Substitutions in a nanobody against a plasmid mobilization protein

The target was a plasmid mobilization protein from Ruminococcus flavefaciens.

Target sequence: MNDYNYKYKHKKRAHTRDESERREKVTSLRSSETELKKIQKNAKDAGMSVNNYLNIVGANGRKALTPAIMVQIQNTINYACSMIELHEPDAVVTMQEGVNDLWQKLM

Starting nanobody sequence: QVQLQESGGGLVQAGGSLRLSCAASGSISSLNMVGWYRQAPGKQRELVAVIIPSIRSEADSVKGRFTISRDNAKNTVYLQMDSLRPEDTAVYYCNAQKLFTVGDDYWGQGTQVTVSS

Here is the predicted structure of the unmutated complex.
């Protein structure tokens, strides 16, 4: 039992990042109480410290809709609407309304 | 039939700004997806920005510097280009296609943008 891992087989904790990726810089963040609580919850849900969470999210950003992805999504919808119109033209109106609403929510 | 005309290109120094316009004739309106593409000599044409009625997106290479927008009353789409760099030099084209159906693409003739260092 025993083992503080060091005794039998232990991992060296050195250098989980190479030199250029060491987190040596400090910056300040001012947040409202509401913002801080949401950040803390999001970090906890991701299984991360707040510091690690903010660095990862900030450095990588959110997955934004690039123009290419947006075009691909809309072209797929355009094709689907063309096929639906052949057999169920009334359903196309409902689909158009739903797609337009979805796009507005992503603003 | 829709016709597209780009304008607003020209020669500008690095760090400068230009606003491109894509004016549409005919019945094009908010029912279209409009994109700005650019092609530099010896390179493939690339999509720079796209807009549909409720949402827009600009490519990562130009995000923060370029902004696509639409003026439905004038039936015109704009590309505001700020902090221009020599690598932004290209012919810029607008493209439009209808939403919710498979149909024709419409292309403008292009407008040259040249950014000198």
């Amino acid at each position: 039992m025993n083992d503080y891992n060091y005794k039998y087989k232990h991992k060296k904790r050195a250098h989980t990042r190479d030199e250029s990726e060491r987190r040596e810089k400090v910056t300040s963040l001012r947040s409202s109480e509401t913002e801080l609580k949401k950040i803390q919850k999001n970090a906890k849900d991701a299984g991360m410290s707040v510091n690690n969470y903010l660095n990862i999210v900030g450095a990588n950003g959110r997955k934004a809709l690039t123009p290419a992805i947006m075009v691909q999504i809309q072209n797929t919808i355009n094709y689907a609407c063309s096929m639906i119109e052949l057999h169920e033209p009334d359903a196309v109106v409902t689909m158009q309304e739903g797609v337009n609403d979805l796009w507005q929510k992503l603003m | 039939q829709v016709q597209l005309q780009e304008s607003g290109g020209g020669l500008v120094q690095a760090g400068g700004s230009l606003r491109l316009s894509c004016a549409a004739s005919g019945s094009i309106s908010s029912l279209n997806m409009v994109g700005w593409y650019r092609q530099a000599p010896g390179k493939q044409r690339e999509l720079v920005a796209v807009i549909i009625p409720s949402i827009r997106s600009e490519a990562d290479s130009v995000k923060g510097r370029f902004t696509i927008s639409r003026d439905n009353a004038k039936n015109t789409v704009y590309l505001q280009m700020d902090s221009l760099r020599p690598e932004d030099t290209a012919v810029y084209y607008c493209n439009a296609q209808k939403l919710f159906t498979v149909g024709d693409d419409y292309w403008g003739q292009g407008t040259q943008v040249t950014v000198s260092s």

All structures and outcomes described here were predicted by a model, and none was measured in an experiment.

The first variant changed the binder from I to D at position 55 and S to A at position 57. Predicted affinity was much lower than for the starting design. I55 had rested against target M70, W103, L106 and M107, while S57 had touched target P67 and hydrogen-bonded to the backbone of L65. The variant could not be placed reliably, but a short, charged aspartate would plausibly suit that hydrophobic patch poorly.

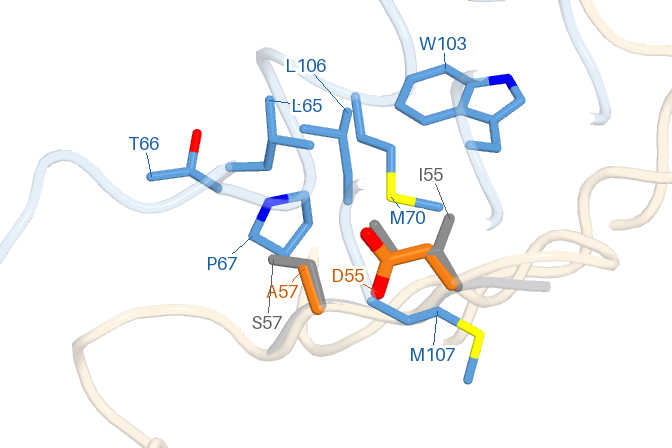
I to D at 55 and S to A at 57, overlaid on the earlier pose near target L65, P67, M70 and W103, with old side chains gray, new ones orange and target residues blue. These views use one predicted model apiece and draw its polar contacts as dashes; a bond that most other predictions lack is treated as absent in the text.

Next came F to H at position 100 and T to L at position 101, and the predicted effect was negative. In CDR3, F100 had lain against target I77, C81, Q96, V99 and N100, whereas T101 only grazed the surface. No dependable pose emerged, though the more polar histidine may have been a poor substitute for the phenyl ring.

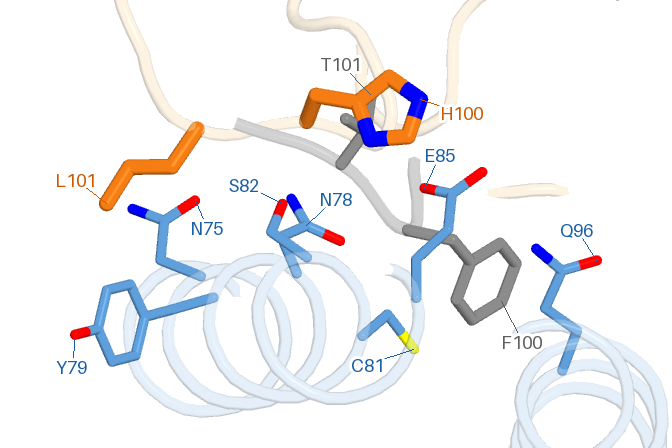
F to H at 100 and T to L at 101, overlaid on the earlier pose near target N78, C81 and Q96.

With I to V at position 52 and L to N at position 99, computed binding went down. I52 had contacted target M70 and W103, and L99 had leaned on target Q74. Both substitutions removed nonpolar surface, a possible cause, but the new contacts were uncertain.

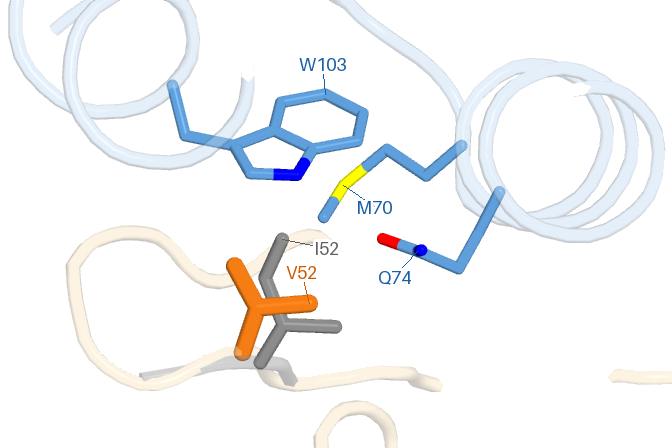
I to V at 52, beside target M70, Q74 and W103.

Pairing S to A at position 57 with A to I at position 59 was predicted to be deleterious. Alanine lacks the hydroxyl that serine had offered the backbone of target L65, and adds no packing in return. A59 had only brushed target P67. Without a trustworthy pose, the part played by isoleucine stayed unclear.

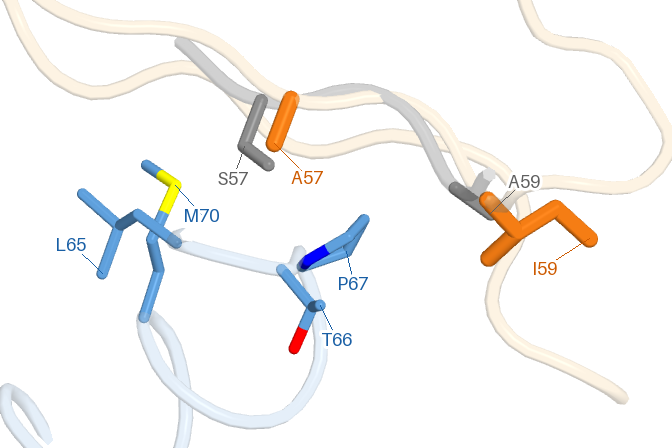
S to A at 57 and A to I at 59, near target L65, T66 and P67.

Another variant combined S to Y at position 57 with Q to F at position 97. The predicted effect was strongly negative. Both original residues had made hydrogen bonds, S57 to target L65 and Q97 to target N75. Phenylalanine cannot replace the latter bond, and either ring may have been hard to accommodate, although the geometry was unresolved.

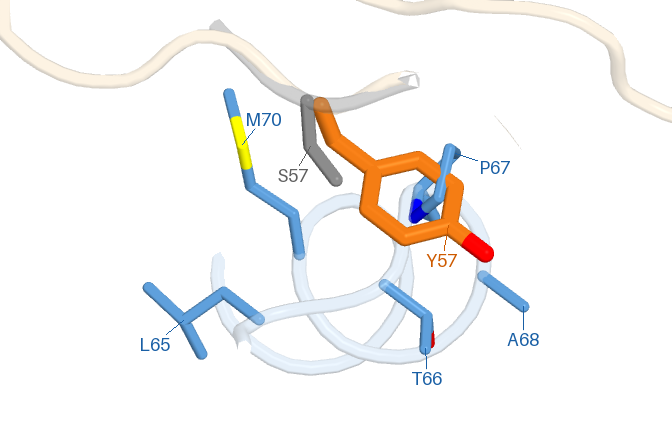
S to Y at 57, overlaid on the earlier pose near target L65, P67 and M70.

After I to M at position 52 and E to V at position 58, predicted affinity was higher. Where I52 had met target M70 and W103, M52 met Q74 and W103, perhaps because its longer, flexible chain could reach further. Position 58 made only glancing contact with target P67 before and after. Elsewhere, binder L47 gained packing against target V71, and binder V102 against target S82. Neither substitution was tested alone, and both were carried forward into the working design.

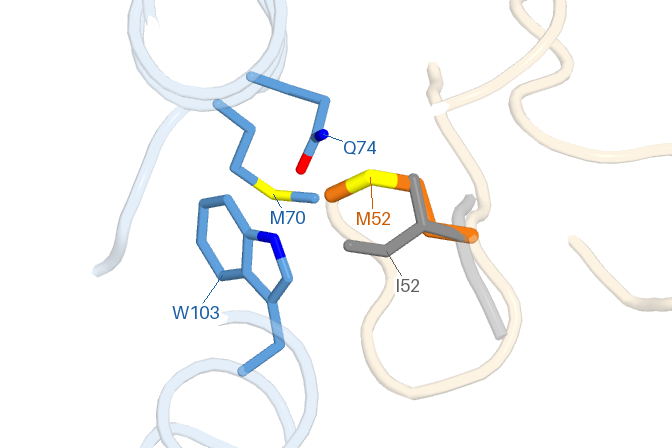
I to M at 52, among target M70, Q74 and W103.

On this background, M to H at position 33 and S to N at position 54 sent computed binding sharply down. M33, in CDR1, had covered target V71 and Q74, and S54 had sat against target W103 and Q104. The model found no convincing arrangement, but histidine may have matched the nonpolar valine less well than methionine did.

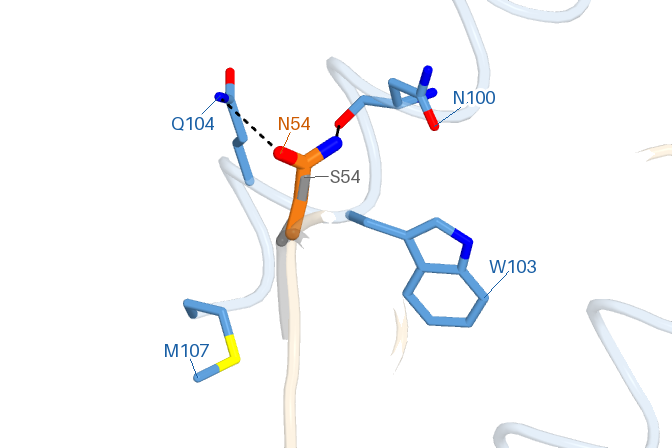
S to N at 54, near target N100, W103 and Q104.

Changing F to L at position 100 and T to S at position 101 gave much lower predicted affinity. Both new residues made backbone hydrogen bonds to target N78. L100 still touched target C81 and Q96, but no longer I77, V99 or N100. Binder Q97 also lost its bond to target N75, and binder V50 its contact with target V71, although M52 gained target M70. Leucine apparently covered too little of the surface that the ring had occupied.

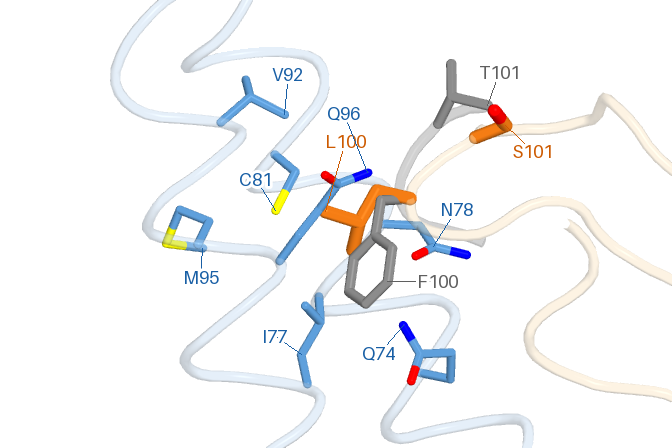
F to L at 100 and T to S at 101, with target I77, N78, C81 and Q96.

For A to G at position 59 with F to T at position 100, the predicted effect was negative. G59 remained peripheral, while T100 touched target C81 and E85 and gave up the other contacts of F100. Binder V50, L99 and V102 each lost some packing. New hydrogen bonds from binder S54 to the backbone of target Q104 and from binder Q97 to target N78 seemingly could not make up the difference.

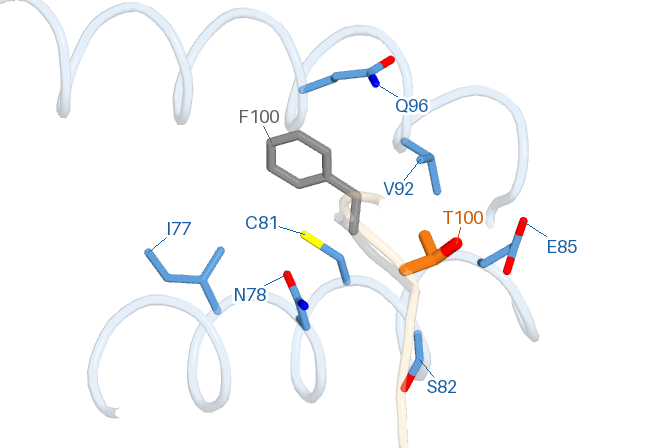
F to T at 100, with target I77, N78, C81 and E85.

The substitutions S to G at position 57 and F to G at position 100 were predicted to be strongly deleterious. G57 merely skimmed target P67. G100 kept the backbone hydrogen bond to target N78 but had none of the ring's packing, and new hydrogen bonds appeared from binder N32 and S54. The result suggested that such bonds could not stand in for side-chain packing, and the glycines may also have loosened the loops.

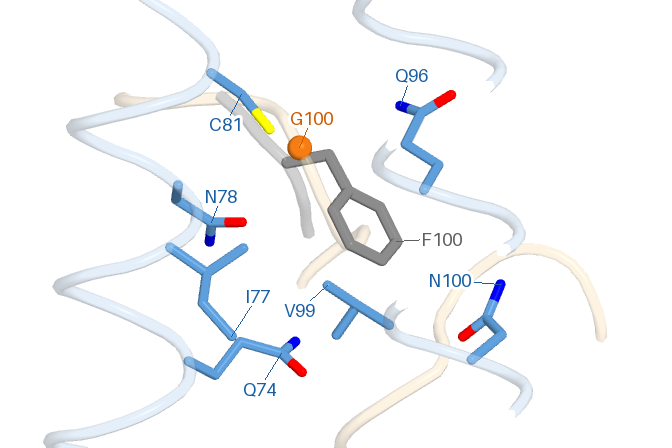
F to G at 100, with target I77, N78, C81, Q96 and V99.

Computed binding went down with S to N at position 54 and V to F at position 58. N54 retained contact with target Q104 but lost W103, while F58, despite its size, hardly reached target P67. The lost tryptophan contact was a plausible cause, and hinted that the smaller serine fitted better here.

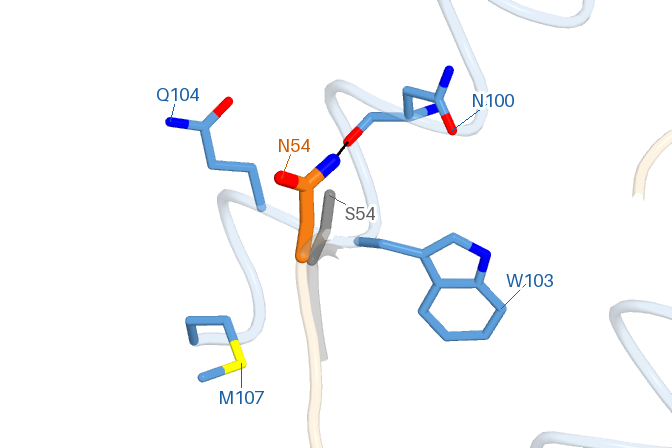
S to N at 54, beside target W103, Q104 and M107.

A variant with V to I at position 58 and A to F at position 59 had lower predicted affinity. Both positions had been at the fringe of target P67. I58 now reached target M107, and F59 found no stable partner. Meanwhile binder I55 left target M70, and binder S57 lost its hold on target L65 and P67. CDR2 appeared to have shifted, at a cost that a new backbone bond from S54 to target Q104 did not cover.

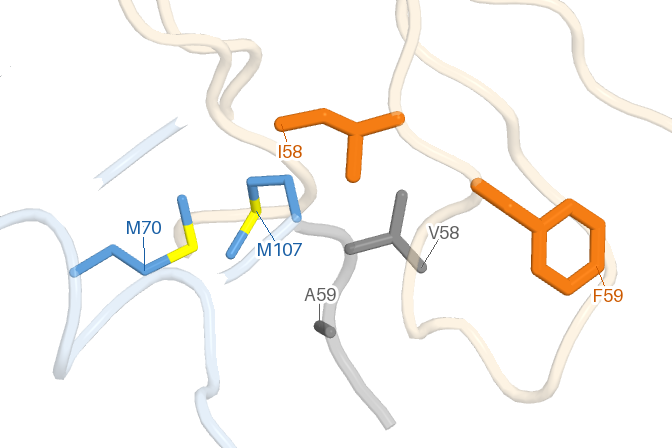
V to I at 58 and A to F at 59 near target M70 and M107, with the old binder overlaid on the new pose.

When V to W at position 50 was combined with V to E at position 58, the predicted effect was strongly negative. V50 had nestled among target P67, M70 and V71, and the variant had no reliable placement. Because the starting design had accommodated E58, crowding by the large tryptophan was the likelier explanation.

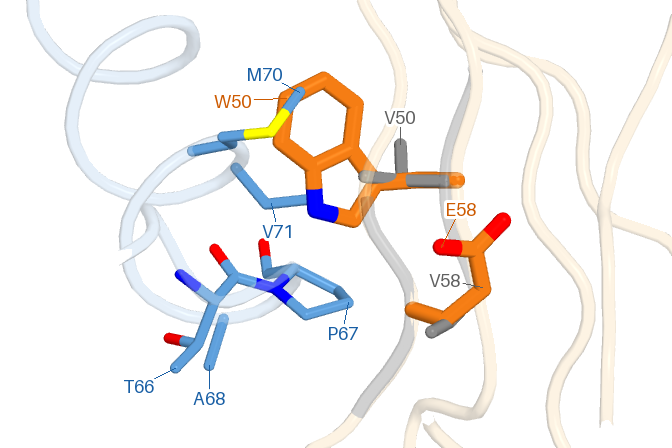
V to W at 50 and V to E at 58, overlaid on the earlier pose near target P67, M70 and V71.

The pair M to V at position 52 and T to N at position 101 made predicted affinity much lower. M52 had spanned target Q74 and W103, while T101 had scarcely touched target N78. The new contacts could not be assigned, but both variants with valine at 52 had now lost ground, consistent with a need for reach at this position.

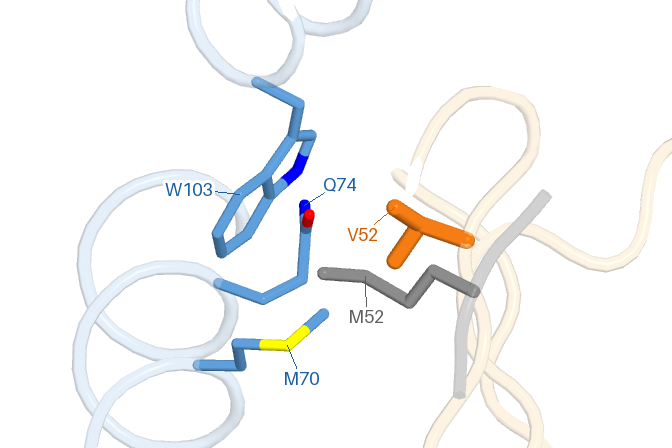
M to V at 52, with target M70, Q74 and W103.

With A to G at position 59 and F to L at position 100, computed binding went far down. No credible pose showed what replaced the broad contact of F100 around target I77, C81 and V99. The earlier variant with G59 and T100 differed only at position 100 and had suffered less, so size and hydrophobicity alone did not explain how the replacements fared.

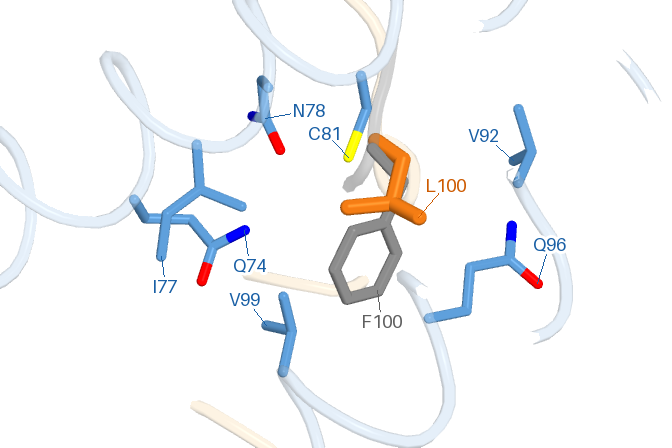
F to L at 100, with target I77, C81, Q96 and V99.

Combining S to M at position 57 with L to T at position 99 was predicted to be beneficial. M57 gave up serine's hydrogen bond and instead lay along target L65, T66 and P67, suggesting that the bond was dispensable when a flexible chain supplied packing. T99 preserved the contact with target Q74. Binder M52 also gained target M70, and binder S54 gained target N100. Both substitutions joined the working design, with their separate contributions unknown.

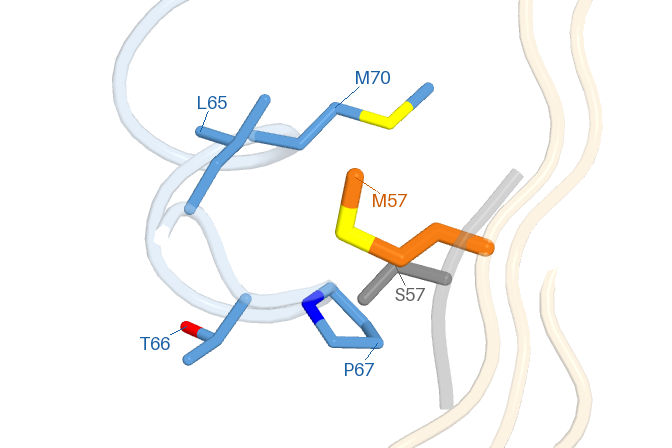
S to M at 57, beside target L65, T66, P67 and M70.

From there, V to F at position 50 and T to N at position 99 had a strongly negative predicted effect. V50 had fitted against target P67, M70 and V71, and T99 against target Q74. The variant's position was uncertain. An aromatic residue at 50 may again have been too bulky, though N99 had also appeared in an earlier unfavorable pair.

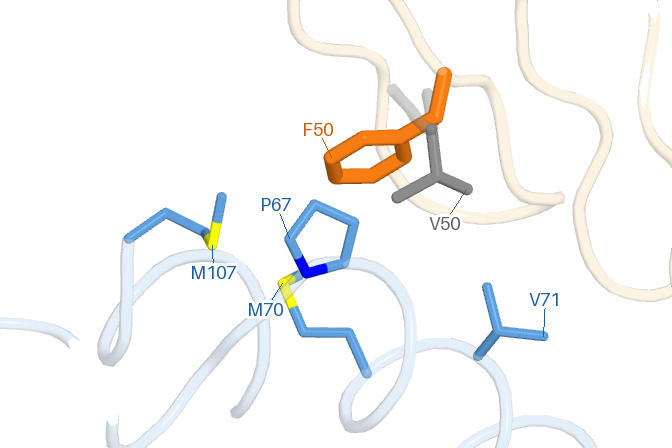
V to F at 50, near target P67, M70 and V71.

Following F to Y at position 100 and V to T at position 102, predicted affinity was much lower. F100 had contacted target Q74, I77, C81, Q96, V99 and N100, and V102 had rested on target Y79 and S82. Tyrosine's extra hydroxyl might have lacked room or a partner, but there was no secure pose in which to check this.

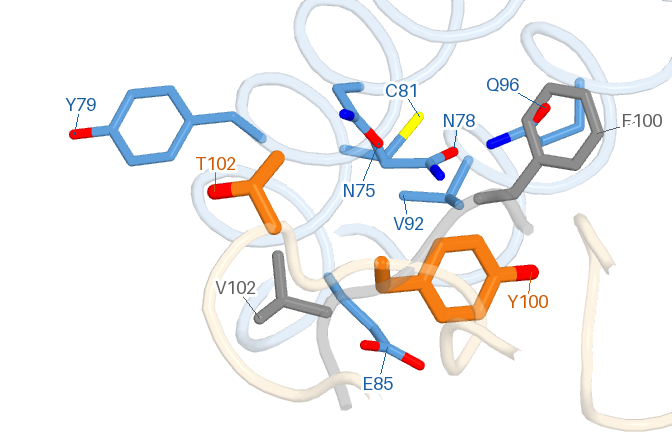
F to Y at 100 and V to T at 102, overlaid on the earlier pose near target N78, Y79, C81 and Q96.

With I to K at position 55 and V to T at position 102, computed binding went up, and both substitutions were kept. I55 had touched target M70, W103 and M107. K55 lay against target L65, M70, W103 and L106 and hydrogen-bonded to the L106 backbone. Lysine's long hydrocarbon stem can pack while its amine donates a bond, a combination that aspartate could not offer. Binder S54 gained a hydrogen bond to target N100. T102 retained target Y79 and S82, which pointed to tyrosine as the likely problem in the preceding variant.

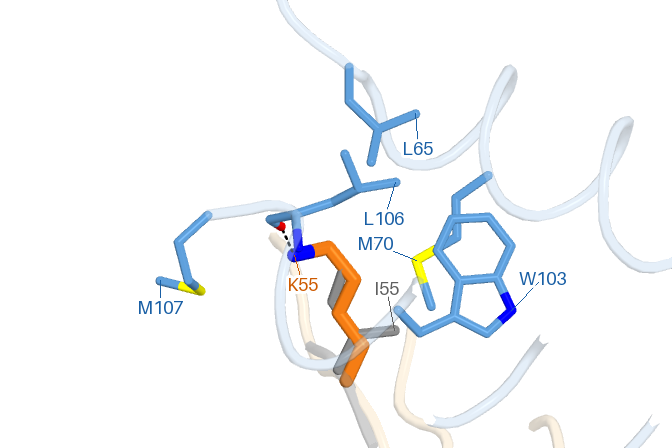
I to K at 55, among target L65, M70, W103, L106 and M107.

This working design was the best overall, carrying M52, K55, M57, V58, T99 and T102. Its predicted affinity was much higher than that of the start, and its interface was modelled with moderate confidence.

Final sequence: QVQLQESGGGLVQAGGSLRLSCAASGSISSLNMVGWYRQAPGKQRELVAVIMPSKRMVADSVKGRFTISRDNAKNTVYLQMDSLRPEDTAVYYCNAQKTFTTGDDYWGQGTQVTVSS

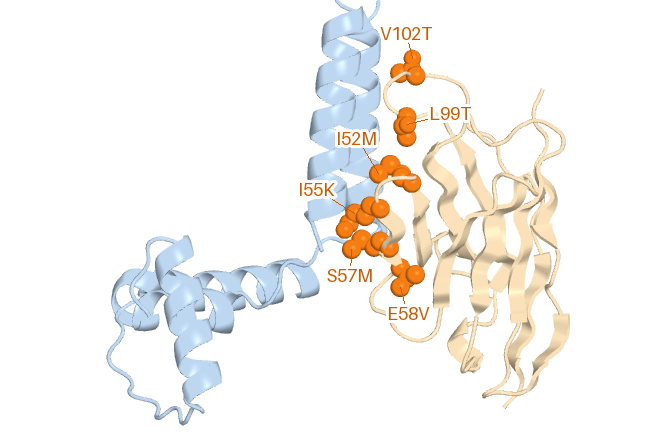
The whole final complex, with the target pale blue, the binder pale orange and side chains that differ from the start as orange spheres.

Taken together, the predictions favored a binder with phenylalanine at position 100, spread over target I77, C81, Q96 and V99. Polar residues surrounded this anchor, with binder Q97, the K98 backbone and T101 bonding to target N75, N78 and E85, respectively. Threonine sufficed for packing at binder positions 99 and 102. On the largely hydrophobic target surface around L65, P67, M70, V71 and W103, the predictions favored long, flexible side chains, namely methionine at 52 and 57 and lysine at 55, alongside the retained M33 and L47, a compact valine at 50 and a small serine at 54.

The choices to avoid, as predicted, were replacing F100, putting aromatic bulk at 50, shortening 52 to valine, placing aspartate at 55, and using asparagine at 54 or 99. Enlarging the peripheral positions 58 and 59 brought no predicted benefit. Because substitutions always came in pairs, these preferences for single positions remained inferences.